# Fitting a nanobody to an Acidobacteriaceae response regulator

A single histidine stands out on the surface considered here, sitting on a helix beside a strip of strand residues. It belongs to a response regulator from an Acidobacteriaceae bacterium, and the sequence shown may be just one domain of that protein. The binder is a nanobody of 114 residues.

Target sequence: MKVLVADDDRDQLSLRCMLLGRSGFETLPAGTAAFALDLAAAHRPSCAVLDLRFPTRERGLQLIRDLKALDPALRIVVLTGADAHRLAQAPEKTLIDAIITKGSPSSALIEKLRAFASQPGCDG

Starting nanobody: QVQLVESGGGLVQVGGSLRLSCVVSGSVDSHGVMGWYRQAPGKRREMVADIIVGGSANYAGSVKGRFTISRDNAKKTSYLQMNNVKPEDTGVYYCRLYFYDSYWGQGTQVTVSS

This is the structural model for those sequences.
């Protein structure tokens, strides 16, 4: 399964790509919203894992809207810290398929992505 | 420092084949996307193909079925196999590596002659 990974922190991007790669996912690394959209258009990932602050909450929400406009079938997982309750109140909540709190065990993200991979249309 | 060095460019006859190589040196994340772009005189640089660390590739419509991109992660090298070349394939071919930052080679000339 191809997974877009978006984070404006180079070290977090690298760590996340390594963790997902070791779990059998093909990763598409993006450090900016522009590259995230380019990679999504070119490679048509099944799922995206996005840091909500990318680099700001507003810019992260805009990326979510743009990715869903590009591909409504794309499953979106948002990684968030202190913003989780504000995200639950945002209009973009309906575009998000899962929210994972930063600091959760890495298995939480992997299990969510594996659950999406077992559904039709996410078998990348 | 990260450097990208292309090789394998040159003159090739219409319908012929050519293989380009791009070697990456320096410290860079192994999950980077490797790509090939080209620029004909007076035109914008355009994507030809790219390939992710897992081996999935994407191609511009104009080269699909004729060109093949591959990568050797242990050698930090990408390859572009160009088959059944056409005059429209003439240009300077640039390799690219993207992981957070974008790195480019200096380019290698490919000239397709009849």
């Amino acid at each position: 399964m191809k997974v877009l990974v978006a984070d404006d922190d180079r070290d977090q991007l690298s760590l996340r790509c390594m963790l997902l790669g070791r779990s059998g996912f093909e990763t598409l690394p993006a450090g900016t919203a522009a590259f995230a959209l380019d990679l999504a258009a070119a490679h048509r990932p099944s799922c995206a894992v996005l840091d909500l602050r990318f680099p700001t909450r507003e810019r992260g929400l805009q990326l979510i809207r743009d990715l869903k406009a590009l591909d409504p079938a794309l499953r979106i997982v948002v990684l968030t810290g202190a913003d989780a309750h504000r995200l639950a109140q945002a209009p973009e909540k309906t575009l998000i398929d899962a929210i994972i709190t930063k600091g959760s065990p890495s298995s939480a993200l992997i299990e969510k992505l594996r659950a999406f991979a077992s559904q039709p249309g996410c078998d990348g | 420092q990260v450097q990208l060095v292309e090789s394998g460019g040159g003159l090739v006859q219409v319908g012929g084949s050519l293989r380009l190589s791009c070697v990456v040196s320096g410290s860079v994340d192994s999950h980077g996307v490797m790509g090939w772009y080209r620029q004909a005189p007076g035109k914008r640089r355009e994507m030809v193909a790219d390939i992710i660390v897992g081996g999935s590739a994407n191609y511009a419509g104009s080269v699909k079925g004729r060109f093949t991109i591959s990568r050797d992660n242990a050698k930090k090298t990408s390859y572009l196999q160009m088959n059944n070349v056409k005059p429209e394939d003439t240009g300077v071919y640039y390799c690219r590596l993207y992981f957070y930052d974008s790195y480019w080679g200096q380019g290698t000339q490919v000239t397709v002659s009849s």

All structures and changes in binding described here come from computation, and none has been measured. Residues are numbered sequentially along each chain, with no antibody numbering scheme.

The histidine is the target's H43. In the starting model, the nanobody's CDR2 hydrogen-bonds to it through D50 and rests against it through I52, while S56 bonds to the target's E26. In CDR1, D29 and H31 meet the target helix carrying S14, C17 and M18. CDR3 lays Y98, F99, Y100 and D101 across a patch that includes the target's R10, P29 and F35.

Each design is built on the best one so far, called the baseline, and compared with it. Swaps are always in the nanobody.

## The CDR2 turn and the CDR3 tip

The first design carries G54S in CDR2 and is predicted to bind worse. The glycine only grazes the target's E26, and the serine finds no steady partner. The whole pose moves: the binder's Y98 picks up target L39 and H43, and Y100 forms a backbone hydrogen bond with G31. Meanwhile V33 leaves target P29, and I52 leaves K2 and L28. The lost packing may outweigh the gains, and the starting design remains the baseline.

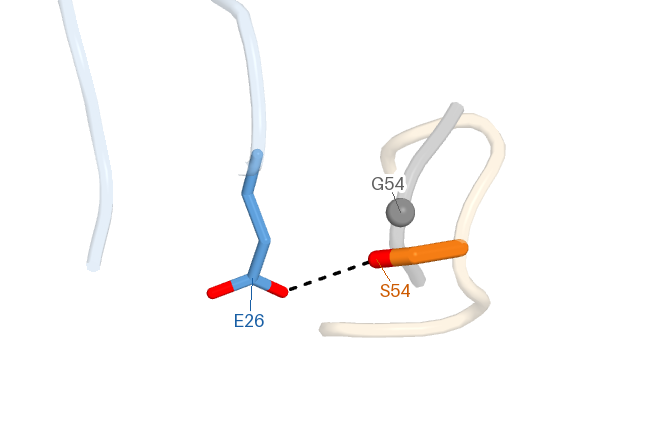
G54S is shown near the target's E26, with the old side chain in gray, the new one in orange and target residues in blue. Only one of the repeated predictions is pictured each time, with dashes for its possible hydrogen bonds; the text follows the consensus of the predictions, so the two can differ.

Y100K, in CDR3, comes out ahead in the prediction. The tyrosine hydrogen-bonds to the backbone of target D8 and lies against D8, R10 and G31. Lysine keeps only the packing on D8 and R10, so the contacts alone do not explain the gain. Its positive charge may suit the target's acidic run of D7, D8 and D9, although no salt bridge appears. This design becomes the baseline.

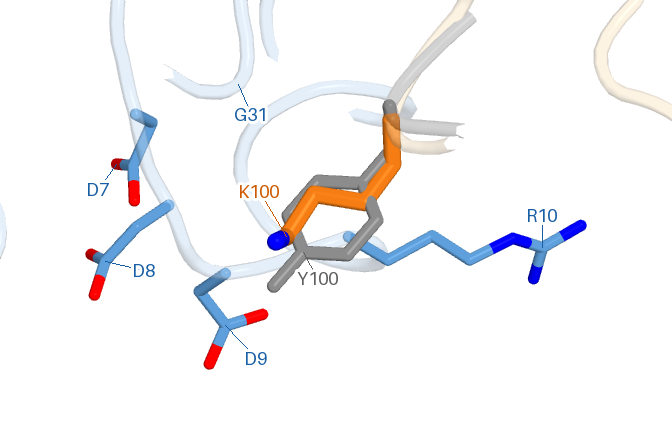
Y100K is shown with target residues D7, D8, D9, R10 and G31.

Made again with K100 in place, G54S leaves predicted affinity about the same. This time the serine packs against target E26 and hydrogen-bonds to it. However, the binder's S56 trades its own bond with E26 for one with K2, I52 loses both of those residues, and N58 gains H43. The changes seem to cancel, and the baseline keeps its glycine. The same swap can evidently play out differently in different backgrounds.

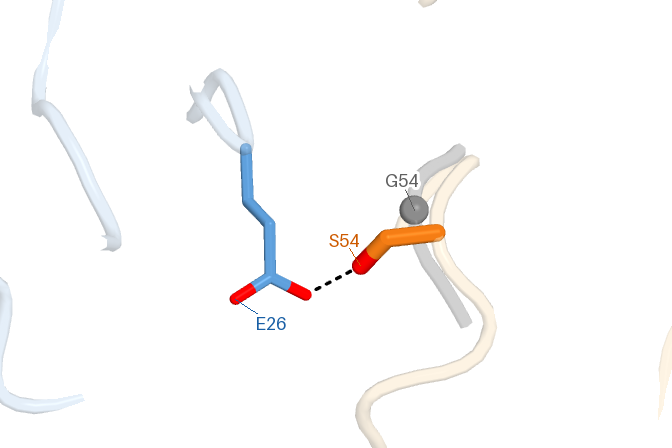
G54S, made alongside K100, is shown with the target's E26.

## Around S14, H43 and E26

The next design combines D29A in CDR1 with S56G and A57L in CDR2, and it underperforms badly in silico. No reliable pose emerges. The first two swaps remove side chains that hydrogen-bond to target S14 and E26, and the third adds bulk where alanine only brushes H43. Any of them could be responsible.

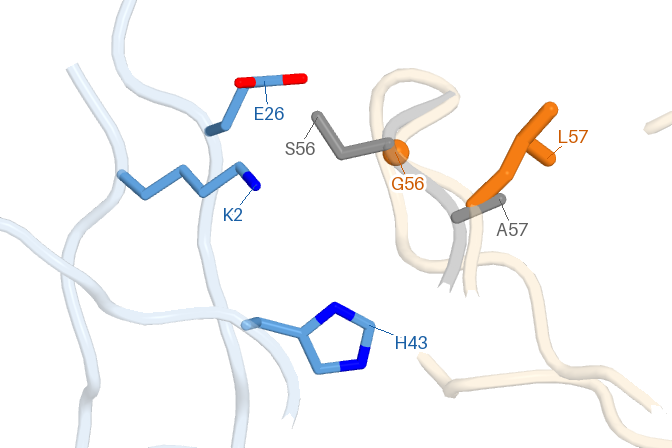
S56G and A57L are shown with target residues K2, E26 and H43.

With D50S, predicted affinity is far lower. Both aspartate and serine hydrogen-bond to target H43, so the contacts offer no explanation. Serine is shorter and uncharged, which suggests that the reach or charge of the carboxylate matters beyond the mere presence of a bond.

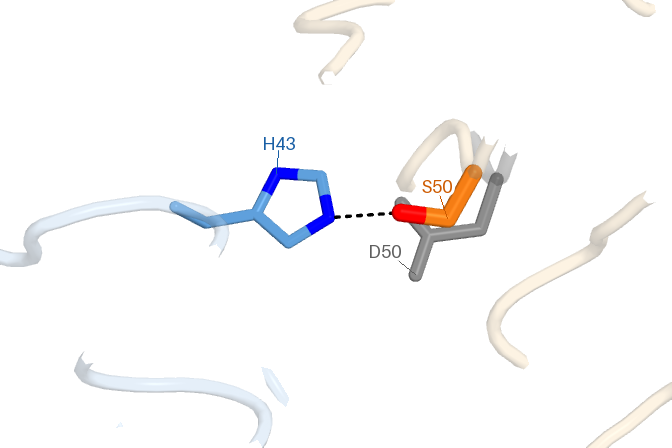
D50S is shown beside the target's H43.

F99Y is predicted to bind much worse. In the baseline, this CDR3 phenylalanine nestles against target L13, S14 and P29, while the tyrosine design cannot be placed with confidence. The only addition is a hydroxyl at the tip of the ring. A snug, largely nonpolar spot may have neither room nor a hydrogen-bond partner for it.

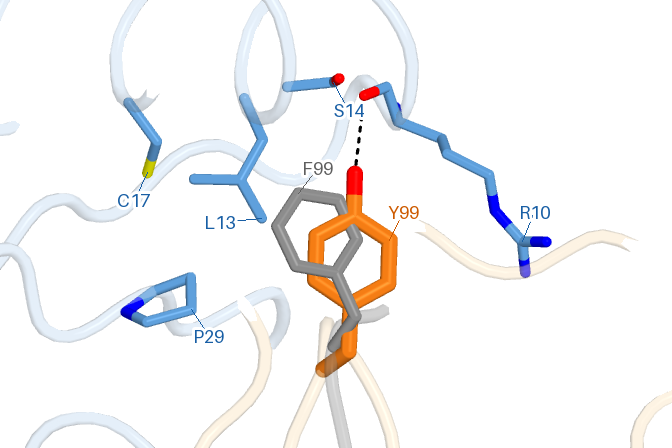
F99Y is shown among target residues R10, L13, S14, C17 and P29.

G54K comes out behind in the prediction. Lysine packs against target E26, which glycine hardly reaches, but the opposite charges form no salt bridge. The binder's I52 also loses its contact with K2. Placing a positive side chain near an acid is not enough here, perhaps because a flexible, exposed lysine gains little from the encounter.

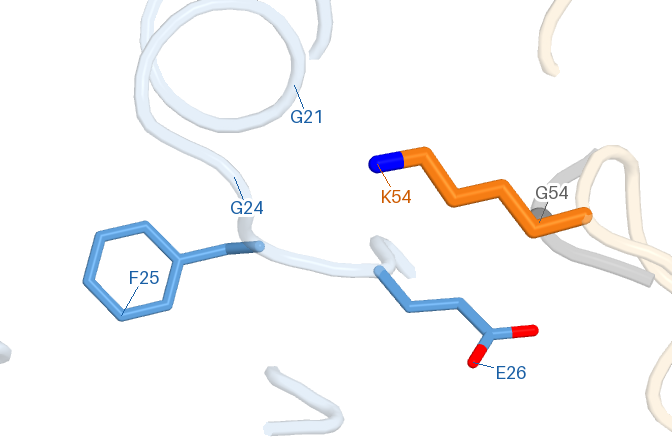
G54K is shown with target residues G21, G24, F25 and E26.

## CDR3 at F35 and CDR2 beside H43

Y98F is predicted to destabilize the complex. The tyrosine packs on target F35 and hydrogen-bonds to the backbone of G31. Phenylalanine preserves the packing but loses the bond, and a new backbone bond from the binder's S56 to E26 does not make up the difference. When this position holds a ring, the polar tip appears to be useful.

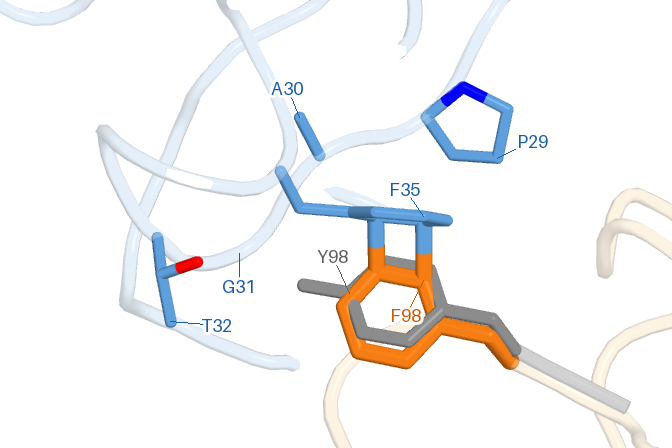
Y98F is shown with target residues P29, A30, G31, T32 and F35.

A design with G55P, Y98R and F99N falls far behind in the prediction and has no dependable pose. Proline stiffens CDR2 where glycine skims target E26. The other swaps replace the rings that lie on F35 and on L13, S14 and P29 with polar side chains. Losing both rings is a plausible cause, but the three effects cannot be separated.

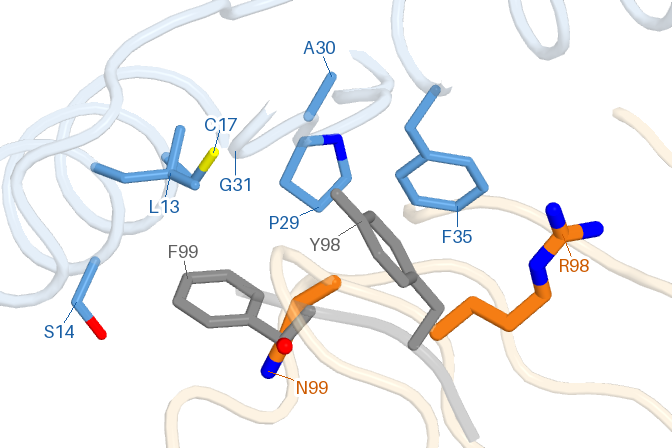
Y98R and F99N are shown with target residues including L13, P29, G31 and F35.

For D50N, predicted affinity drops sharply. The baseline's hydrogen bond to target H43 gives way to a model with no trustworthy placement. Asparagine is almost the size of aspartate but lacks its charge. Taken with the serine result, this points to the carboxylate itself, which could pair especially well with H43 if the histidine carries some positive charge.

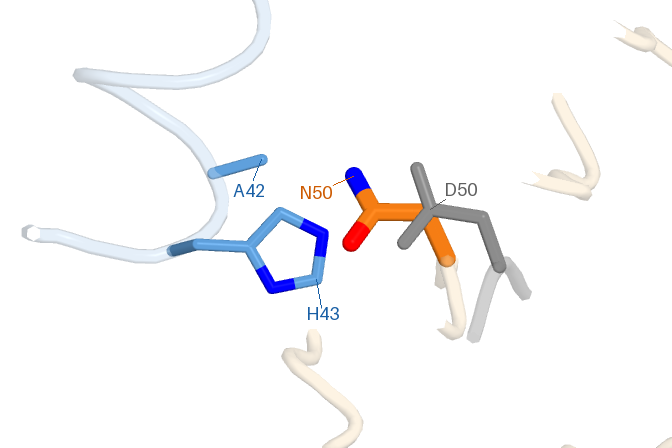
D50N is shown with the target's A42 and H43.

Y98D underperforms by a wide margin in silico. The tyrosine's contacts with target G31 and F35 have no counterpart to examine, because the variant settles into no convincing pose. Aspartate may be too short to cover F35, and it would hold its charge close to that nonpolar ring.

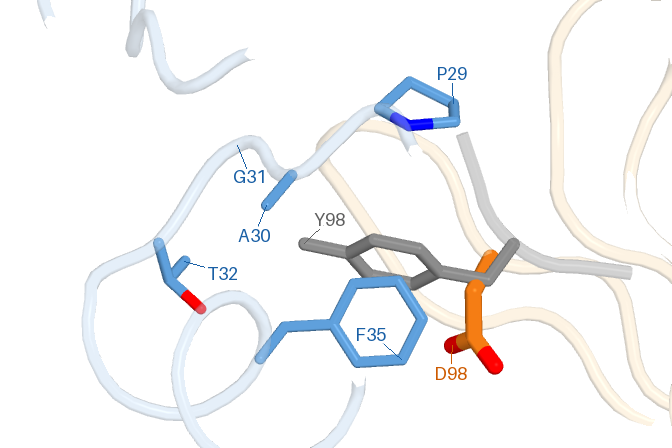
Y98D is shown with target residues P29, A30, G31, T32 and F35.

S56A is predicted to bind worse. Removing the hydroxyl removes the hydrogen bond to target E26, and the alanine makes only faint contact with E26 and H43. The binder's I52 slips off E26 as well. This suggests that the glutamate benefits from a hydrogen-bond donor in CDR2.

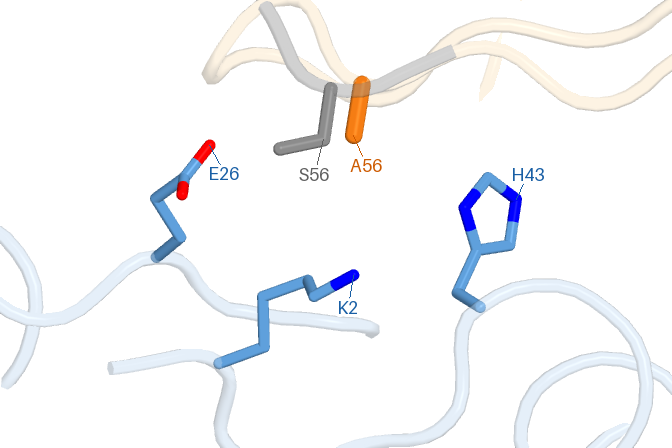
S56A is shown with target residues K2, E26 and H43.

Together, D50L, G55Y and Y98M are predicted to destabilize the complex severely, leaving its pose unresolved. Leucine cannot hydrogen-bond to target H43, tyrosine adds bulk near E26, and methionine lacks the hydroxyl that reaches G31. The earlier swaps at position 50 make D50L a suspect, though this design does not isolate it.

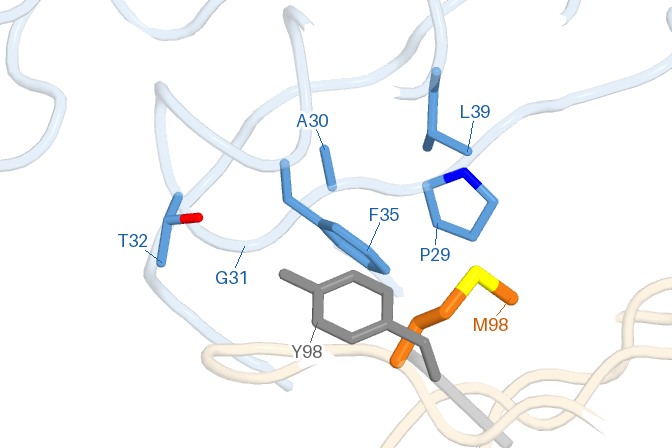
Y98M is shown with target residues including P29, G31, F35 and L39.

## The CDR1 edge and the span from E26 to F35

D29E lowers predicted affinity. Aspartate packs against target S14 and hydrogen-bonds to it, whereas glutamate scarcely touches it. The charge is unchanged, so the extra methylene probably carries the carboxylate out of position.

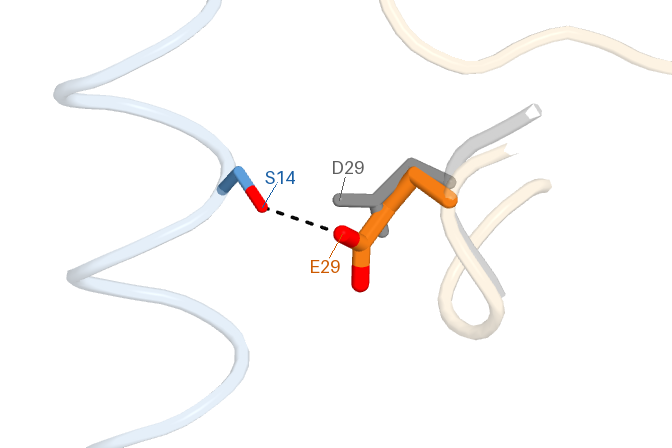
D29E is shown beside the target's S14.

The design with V53A, G54S and Y98E outperforms the baseline in silico. V53 only brushes target T27, and alanine has no steady contact. S54 packs on E26 and hydrogen-bonds to it. E98 gives up the tyrosine's bond to G31 but still lies against F35, perhaps because glutamate has more nonpolar length than aspartate. Elsewhere, the binder's V33 gains target F35 and L39, while I52 loses K2 and E26.

A slimmer residue at 98 may let V33 move closer to that helix. Still, no single swap can take the credit: G54S alone makes little difference on the same baseline, and the other two are never tried separately. All three are carried forward as the new baseline.

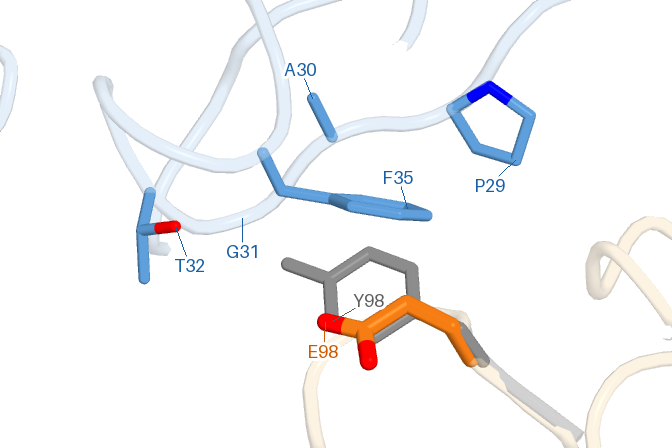
Y98E is shown with target residues P29, A30, G31, T32 and F35.

With I52V, N58T and F99I, predicted affinity is much lower, and no pose is credible. In the baseline, I52 rests on target L28 and H43, N58 on A42 and H43, and F99 on L13, S14 and P29. Each replacement is smaller or branches closer to the backbone, so packing could loosen in several places at once.

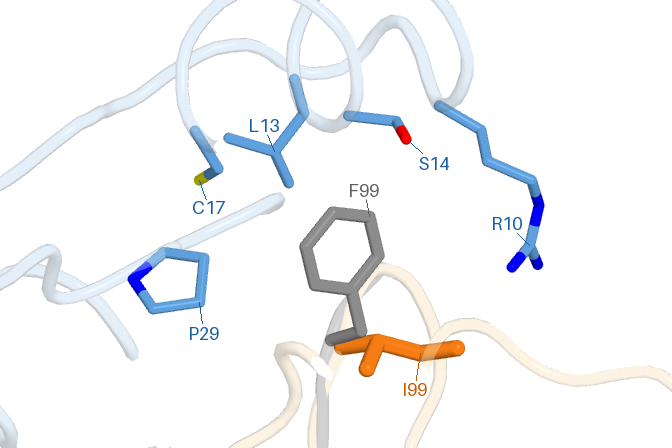
F99I, with the variant laid onto the earlier design's pose, is shown among target residues R10, L13, S14, C17 and P29.

Rewriting CDR3 with E98R, F99L and K100P is predicted to weaken binding greatly, and the nanobody finds no clear placement. These swaps reverse the charge beside target F35, remove the ring on L13 and P29, and replace the lysine on D8 and R10 with a residue that constrains the backbone. Their separate costs are unknown.

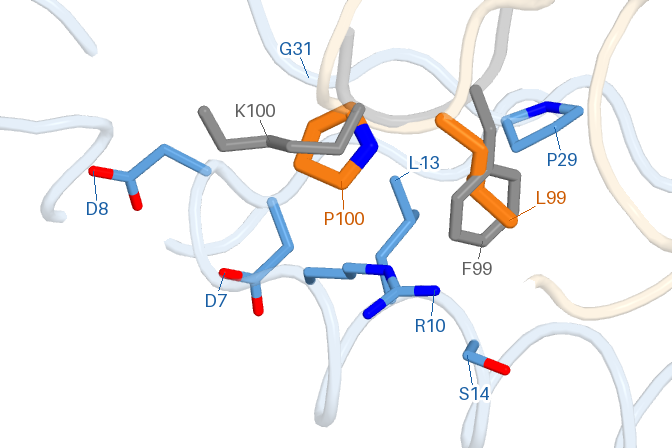
F99L and K100P are shown with target residues including D8, R10, L13, S14 and P29.

S54N, S56D and F99Q together come out far behind in the prediction, again without a reliable pose. Asparagine replaces the serine that bonds to target E26. Aspartate brings a negative charge near that glutamate, where S56 now makes only glancing contact. Glutamine puts a polar group against L13 and P29. Repulsion and lost packing are both possible causes.

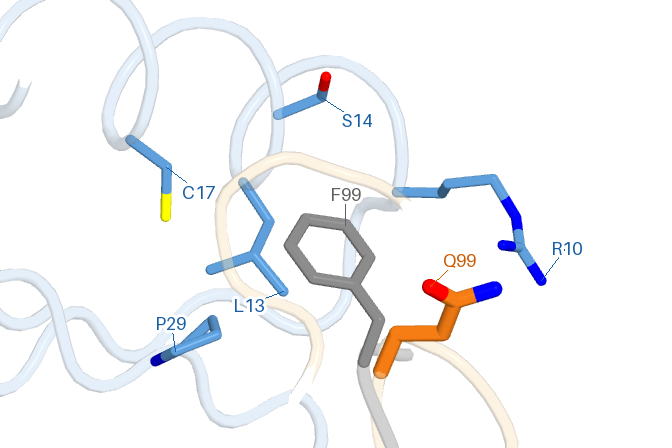
F99Q, with the variant laid onto the earlier design's pose, is shown among target residues R10, L13, S14, C17 and P29.

N58L is predicted to bind far worse. The asparagine packs on target A42 and H43, while the leucine design yields no secure pose. The contacts do not show why, since the asparagine makes no hydrogen bond to the target that could be lost. Its shape or polarity may suit this spot or help support CDR2.

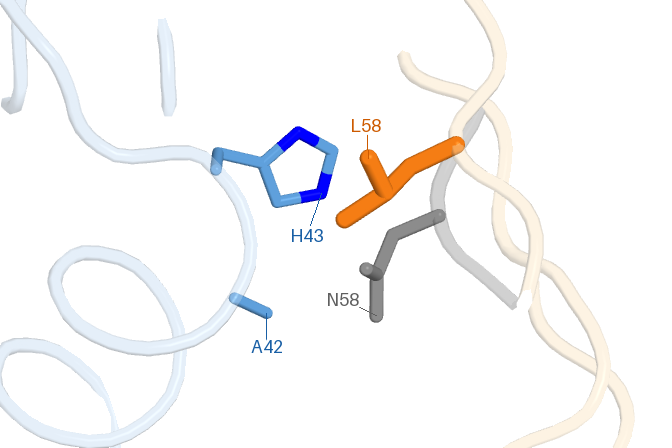
N58L is shown with the target's A42 and H43.

## The whole interface

The best design overall carries V53A, G54S, Y98E and Y100K. It is predicted to bind far better than the starting nanobody, although its modelled interface is only moderately confident.

Final nanobody: QVQLVESGGGLVQVGGSLRLSCVVSGSVDSHGVMGWYRQAPGKRREMVADIIASGSANYAGSVKGRFTISRDNAKKTSYLQMNNVKPEDTGVYYCRLEFKDSYWGQGTQVTVSS

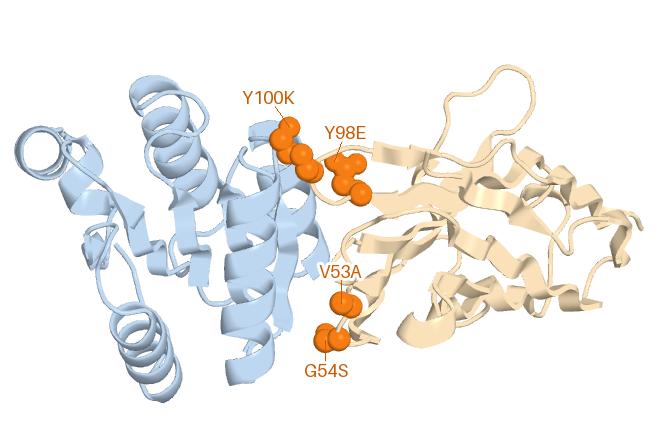
The final complex is shown with the target in pale blue, the binder in pale orange and the side chains that differ from the start as orange spheres.

The predictions favor an aspartate at binder position 50 facing target H43, with I52 and N58 packed alongside. They favor phenylalanine at 99 against L13, S14 and P29. Every design that alters F99 fares badly, though only tyrosine is tested alone. In CDR1, the short D29 suits target S14, and E26 appears to want a small hydrogen-bond donor from CDR2, such as serine at 54 or 56.

Position 100 is predicted to prefer lysine to tyrosine near target D8 and R10, next to the salt bridge between the binder's D101 and R10. Position 98 seems to need enough length to reach F35 and a polar end, as in tyrosine or, together with A53 and S54, glutamate. The final model also places binder V33 on P29, F35 and L39, and H31 on C17 and M18, though neither position is varied.

The predictions argue against neutralizing D50, lengthening D29 or adding a hydroxyl to F99. They also disfavor lysine at 54, leucine at 58, and aspartate or phenylalanine at 98.